# Reading side-chain changes in a minibinder for a Streptomycetaceae acetyltransferase

Target acetyltransferase sequence: MITTRFARPEDAAEIVRLRRLMFAAMSGADSSGDWEHAARETARRQLSAAEPRLGAFVVDGDAPGPAHLAACAVGCVEERLPAPGHPTGLFGFVFNVCTDPRYRGRGMARATTEALLDWFAARGVTRVDLHATEDAEPLYRGLGFAEHSLALSLDVSRRAGVSPPDVPRQGAASPVRASARPAGPAD

Starting 93-residue minibinder sequence: MNFEGMSERQKANEILAALVQPFIYGFDPDTPNEEIVEEMKEKFKDNPEEVKKLIKLIFSSDYEKHWEVNKDFFGEEEIERMKEVLKRVAEEL

The site comprised two helical stretches of the target, M108–E114 and E134–L143, together with the R104–G107 loop and strand residue T99. The binder faced it mainly with helices 1 and 4. All structures and binding outcomes here were computed, and none was tested experimentally. Each candidate was built on the current lead, initially the starting design, and compared with it.

## 1. H66Q

Binder H66, in helix 4, rested against target P138. Per the model, H66Q probably left affinity about the same, and it was not kept. Glutamine still touched P138, also reached D135, and hydrogen-bonded to the backbone of E134. Extra contacts did not automatically make a better design.

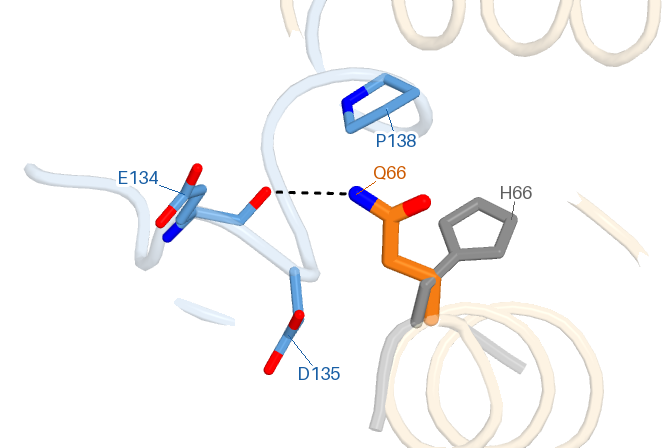
H66Q beside target E134, D135 and P138, with the old side chain gray, the new one orange and target residues blue. Here and below, any dashes link polar atoms that lie close in one sampled model; a bond that most other predictions lack is treated as absent in the text.

## 2. F73V

Binder F73, in helix 4, nestled among target A109, R110, T113, L139 and L143. For the F73V variant, predicted binding deteriorated sharply, and it was discarded. The model could not place this binder reliably. Valine was probably too short to fill a largely nonpolar pocket spanning both target helices.

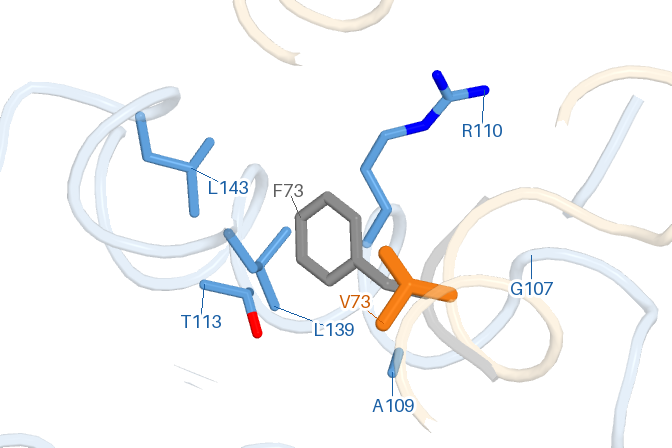
F73V with target A109, R110, T113, L139 and L143.

## 3. M82Q

Binder M82, in helix 5, made no consistent contact with the target. Versus the current lead, M82Q was predicted to bind better, and it became the new lead. Glutamine made no lasting contact either, so the interface offered no explanation; an effect on the binder's own fold was one possibility.

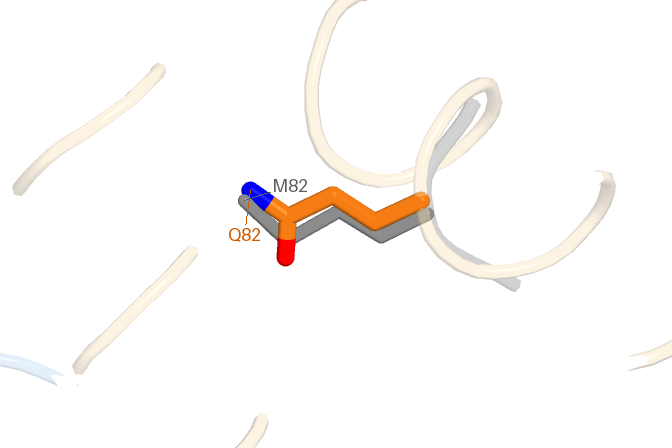
M82Q, with no target residue near enough to show.

## 4. R9P, Q21H and Y25H

All three positions lay in binder helix 1. R9 touched target E134 and formed a salt bridge with D135, Q21 grazed G142, and Y25 lay against L143 and hydrogen-bonded to its backbone. With these substitutions present, the binder's hold was expected to loosen, so the lead stayed.

H21 hydrogen-bonded to the G142 backbone, but P9 and H25 lost touch with the target. Binder I24 also lost its backbone hydrogen bond to target R110, although F73 gained one. The lost salt bridge, the lost tyrosine contacts and proline's tendency to disturb helices could each have contributed.

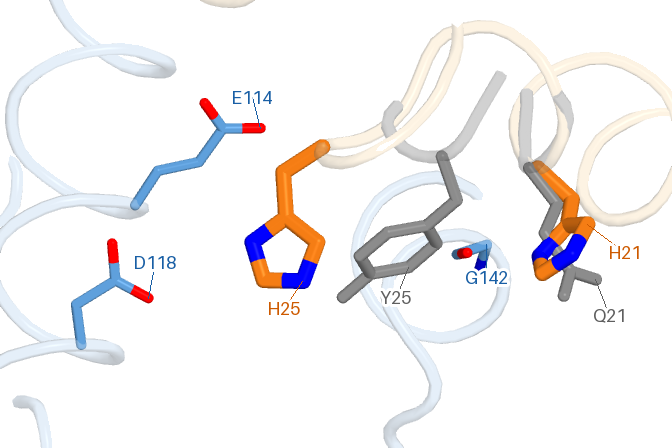
Y25H and Q21H near target E114, D118 and G142, with the old binder overlaid on the new pose.

## 5. F73Y

In the current lead, binder F73 contacted target A109, R110, L139 and L143. As a variant of that lead, F73Y was predicted to be about equally effective, and it was not adopted. Tyrosine kept those partners and added T113. Together with the valine result, this suggested that the pocket needed a large ring but could tolerate a hydroxyl.

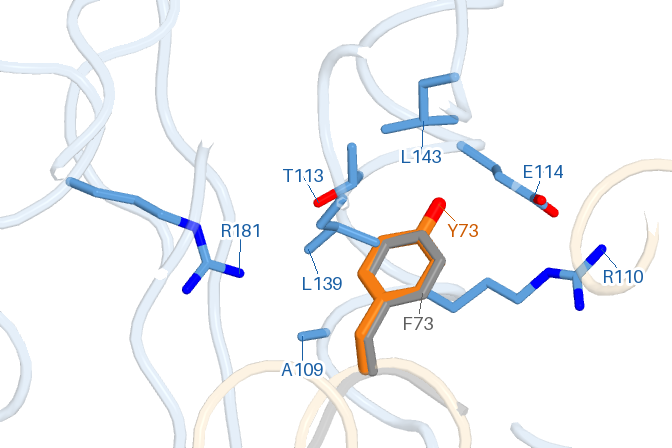
F73Y among target A109, R110, T113, E114, L139 and L143.

## 6. E14A

Binder E14, in helix 1, formed a salt bridge with target R141. Against the target, E14A made for an essentially unchanged binder in the prediction, and the lead stood. Alanine had no stable target contact, so the bridge appeared dispensable. Surface charge pairs often contribute little because water competes for both partners.

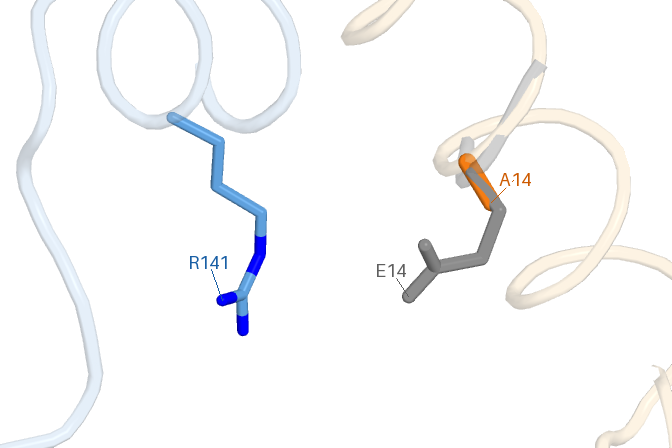
E14A opposite target R141.

## 7. E76I

Binder E76, in helix 5, shared a backbone-to-backbone hydrogen bond with target G105. Per the model, E76I probably made little difference to affinity, and it was set aside. Isoleucine kept the same bond, which plausibly explained why such different side chains performed alike.

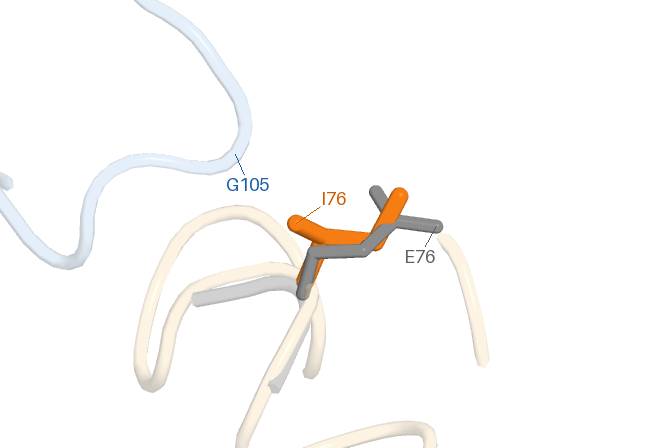
E76I next to target G105.

## 8. Y25E, E68F and F74I

Binder Y25 held target L143 through packing and a hydrogen bond. In helix 4, E68 had no regular target partner, while F74 leaned on L139. For this variant, predicted binding deteriorated greatly, and it was dropped.

No reliable bound arrangement emerged. Putting a charge beside a leucine and shrinking F74 were both plausible costs, but neither could be separated from the other or from E68F.

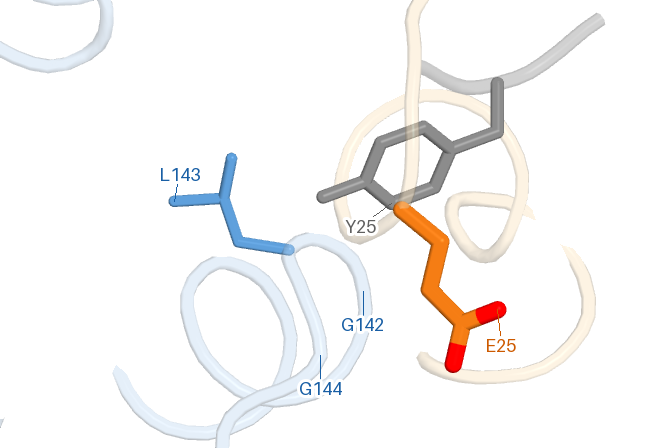
Y25E near target G142, L143 and G144, with the variant overlaid on the lead's pose.

## 9. Y25N

Here binder Y25, with its two interactions with target L143, was changed alone. Versus the current lead, Y25N was predicted to bind worse, and it was not retained. Asparagine only brushed G142. Tyrosine probably supplied both the reach for the hydrogen bond and a broad face to cover leucine, a reading consistent with the histidine and glutamate candidates.

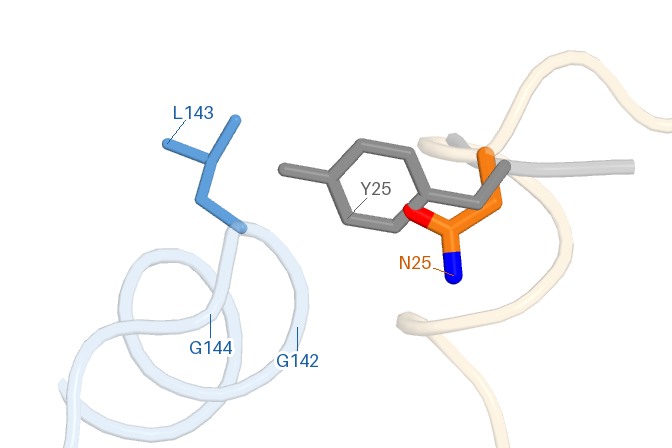
Y25N alongside target G142, L143 and G144.

## 10. N70L

Binder N70, in helix 4, only just reached target L139. With N70L present, the binder's hold was expected to tighten substantially, and this candidate became the lead.

Leucine packed against L139, probably improving the fit by replacing a polar amide with a nonpolar group beside a hydrophobic side chain. Nearby polar contacts also shifted toward target E134. Binder R9 moved its salt bridge there from D135, N13 moved its hydrogen bond there from E137, and H66 added another hydrogen bond.

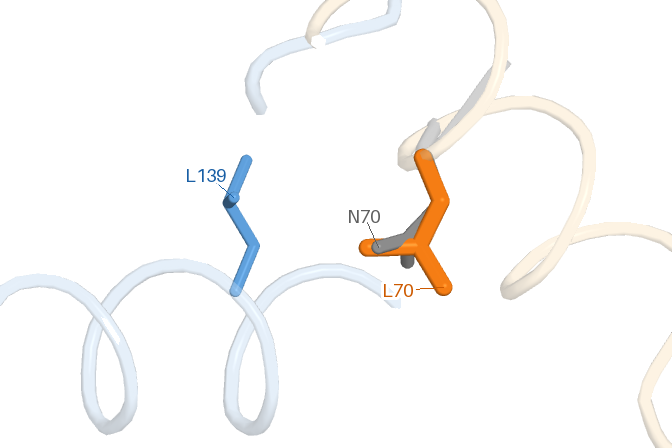
N70L facing target L139.

## 11. R9H, K65R and F74Q

Binder R9 was now paired with target E134, K65 in helix 4 lay against D135, and F74 lightly touched G107, R110 and L139. As a variant of the current lead, this candidate was predicted to be a much weaker binder, and it was rejected.

R65 kept the D135 contact, but H9 merely grazed E134 and Q74 only skimmed G107. Binder V20 also lost its contact with target L139. Losing the salt bridge or introducing a polar group at the hydrophobic patch might have been responsible, though no substitution was isolated.

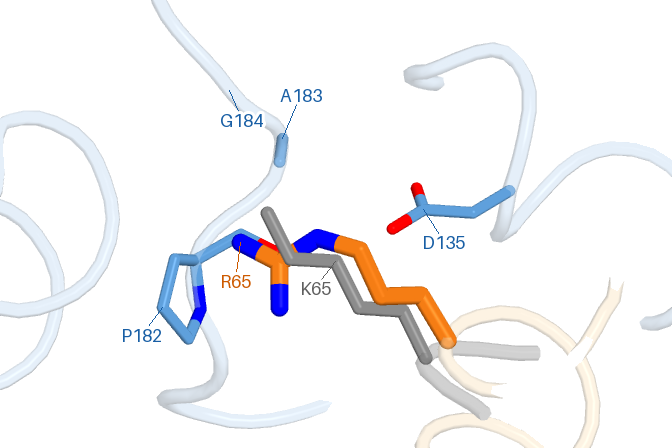
K65R near target D135, P182, A183 and G184.

## 12. F23Q

Binder F23, in helix 1, hydrogen-bonded to target R110 through its backbone. Against the target, F23Q made for a far worse binder in the model, so phenylalanine stayed. Glutamine preserved that bond, but neighboring I24 lost its own to R110. The ring may have supported the binder's local structure, since the contact change alone hardly explained so large a drop.

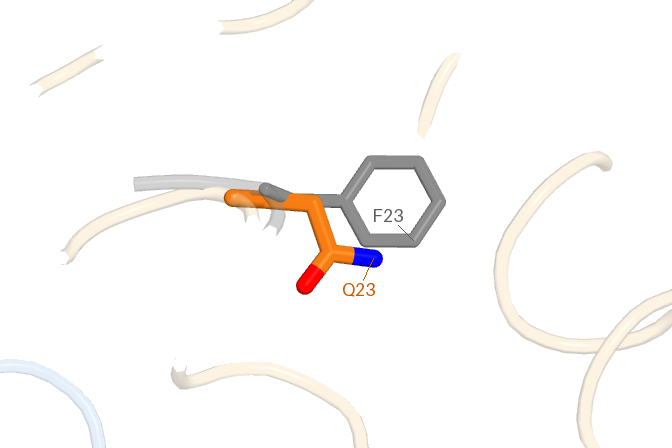
F23Q, with no target residue within drawing range.

## 13. Q21Y

Binder Q21 made only glancing contact with target G142. Per the model, Q21Y probably left affinity roughly unaltered, and it was not carried forward. Tyrosine settled against G142, but glycine has no side chain and presumably offered the ring little to bury.

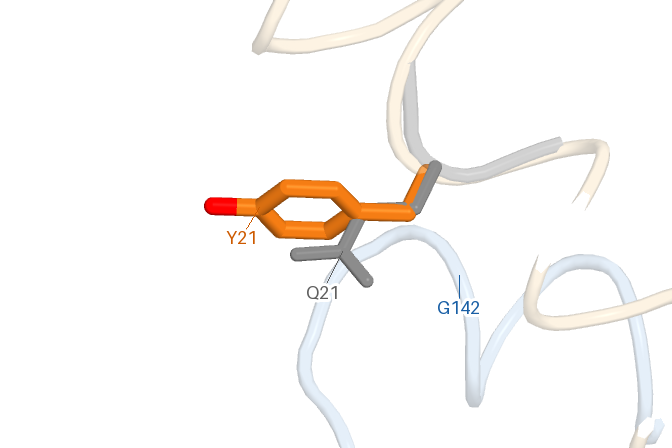
Q21Y beside target G142.

## 14. Y63N, V69Y and F74M

Binder Y63, in a loop, skimmed target E134. V69, in helix 4, packed against D135, A136 and L139, while F74 brushed G107, R110 and L139. For this variant, predicted binding deteriorated severely, and the lead remained.

N63 lost contact with the target, and neither Y69 nor M74 reached L139. Binder R9 also returned its salt bridge to target D135. Poorer coverage of L139 was a plausible cause, although blame could not be assigned to one substitution.

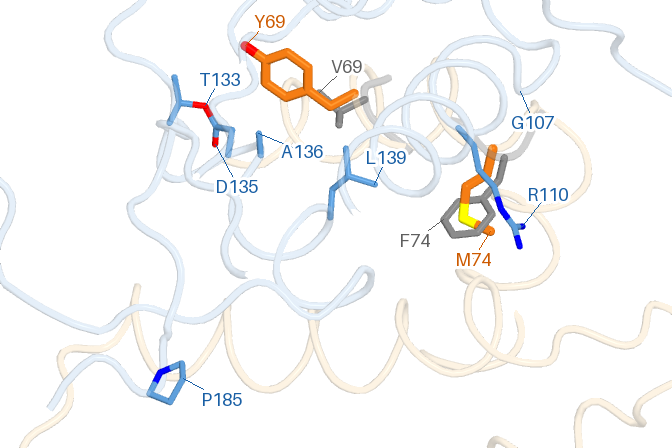
V69Y and F74M with target G107, R110, D135, A136 and L139.

## 15. E14S, P22A and N33L

Binder E14 still formed its salt bridge with target R141, whereas P22 in helix 1 and N33 in helix 2 had no persistent target contacts. Versus the current lead, this combination was predicted to bind better, and all three substitutions were kept.

None of the new residues consistently touched the target. Binder D72 gained a backbone-to-backbone hydrogen bond with target G107, while F23 lost its bond to R110. Replacing proline might have relaxed helix 1, but the gain could be credited only to the group.

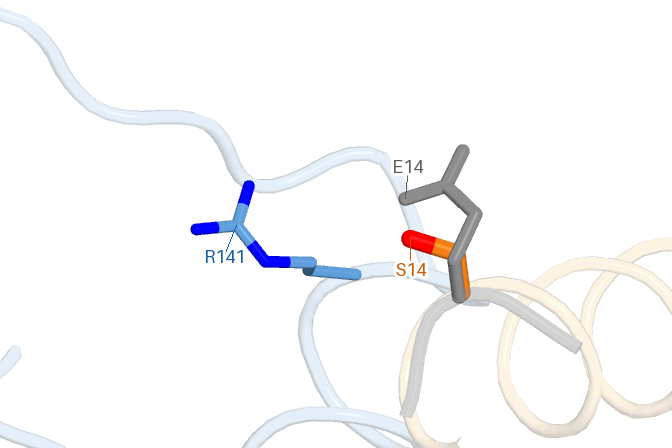
E14S across from target R141.

## The best design and what the target favored

The best design carried E14S, P22A, N33L, N70L and M82Q. Its interface was modelled with confidence, and it was predicted to bind far better than the starting design.

Final sequence: MNFEGMSERQKANSILAALVQAFIYGFDPDTPLEEIVEEMKEKFKDNPEEVKKLIKLIFSSDYEKHWEVLKDFFGEEEIERQKEVLKRVAEEL

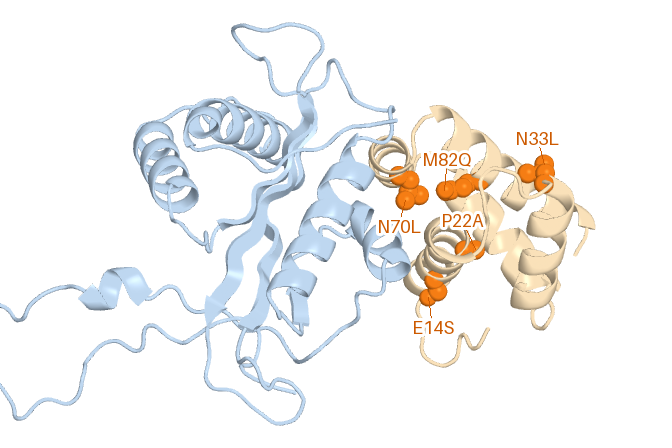
The final complex, with the target pale blue, the binder pale orange and side chains that differ from the start as orange spheres.

The predictions favored nonpolar coverage of target L139 and L143. On the binder, that meant an aromatic ring at 73, leucine at 70 and tyrosine at 25, supported by V20, I24 and V69. Around this patch, binder R9, N13 and H66 met target E134, while I24, D72 and E76 made backbone hydrogen bonds to target R110 and the region around G105–A109. Binder positions 14, 21, 66 and 76 tolerated the single substitutions tried.

The predictions argued against a small side chain at binder position 73, a short polar one at 25, and glutamine in place of F23. Keeping R9 and F74 also looked prudent, although both were changed only in combinations. Finally, positions away from the interface deserved attention, as M82Q showed, while added contacts at its edge often brought no predicted benefit.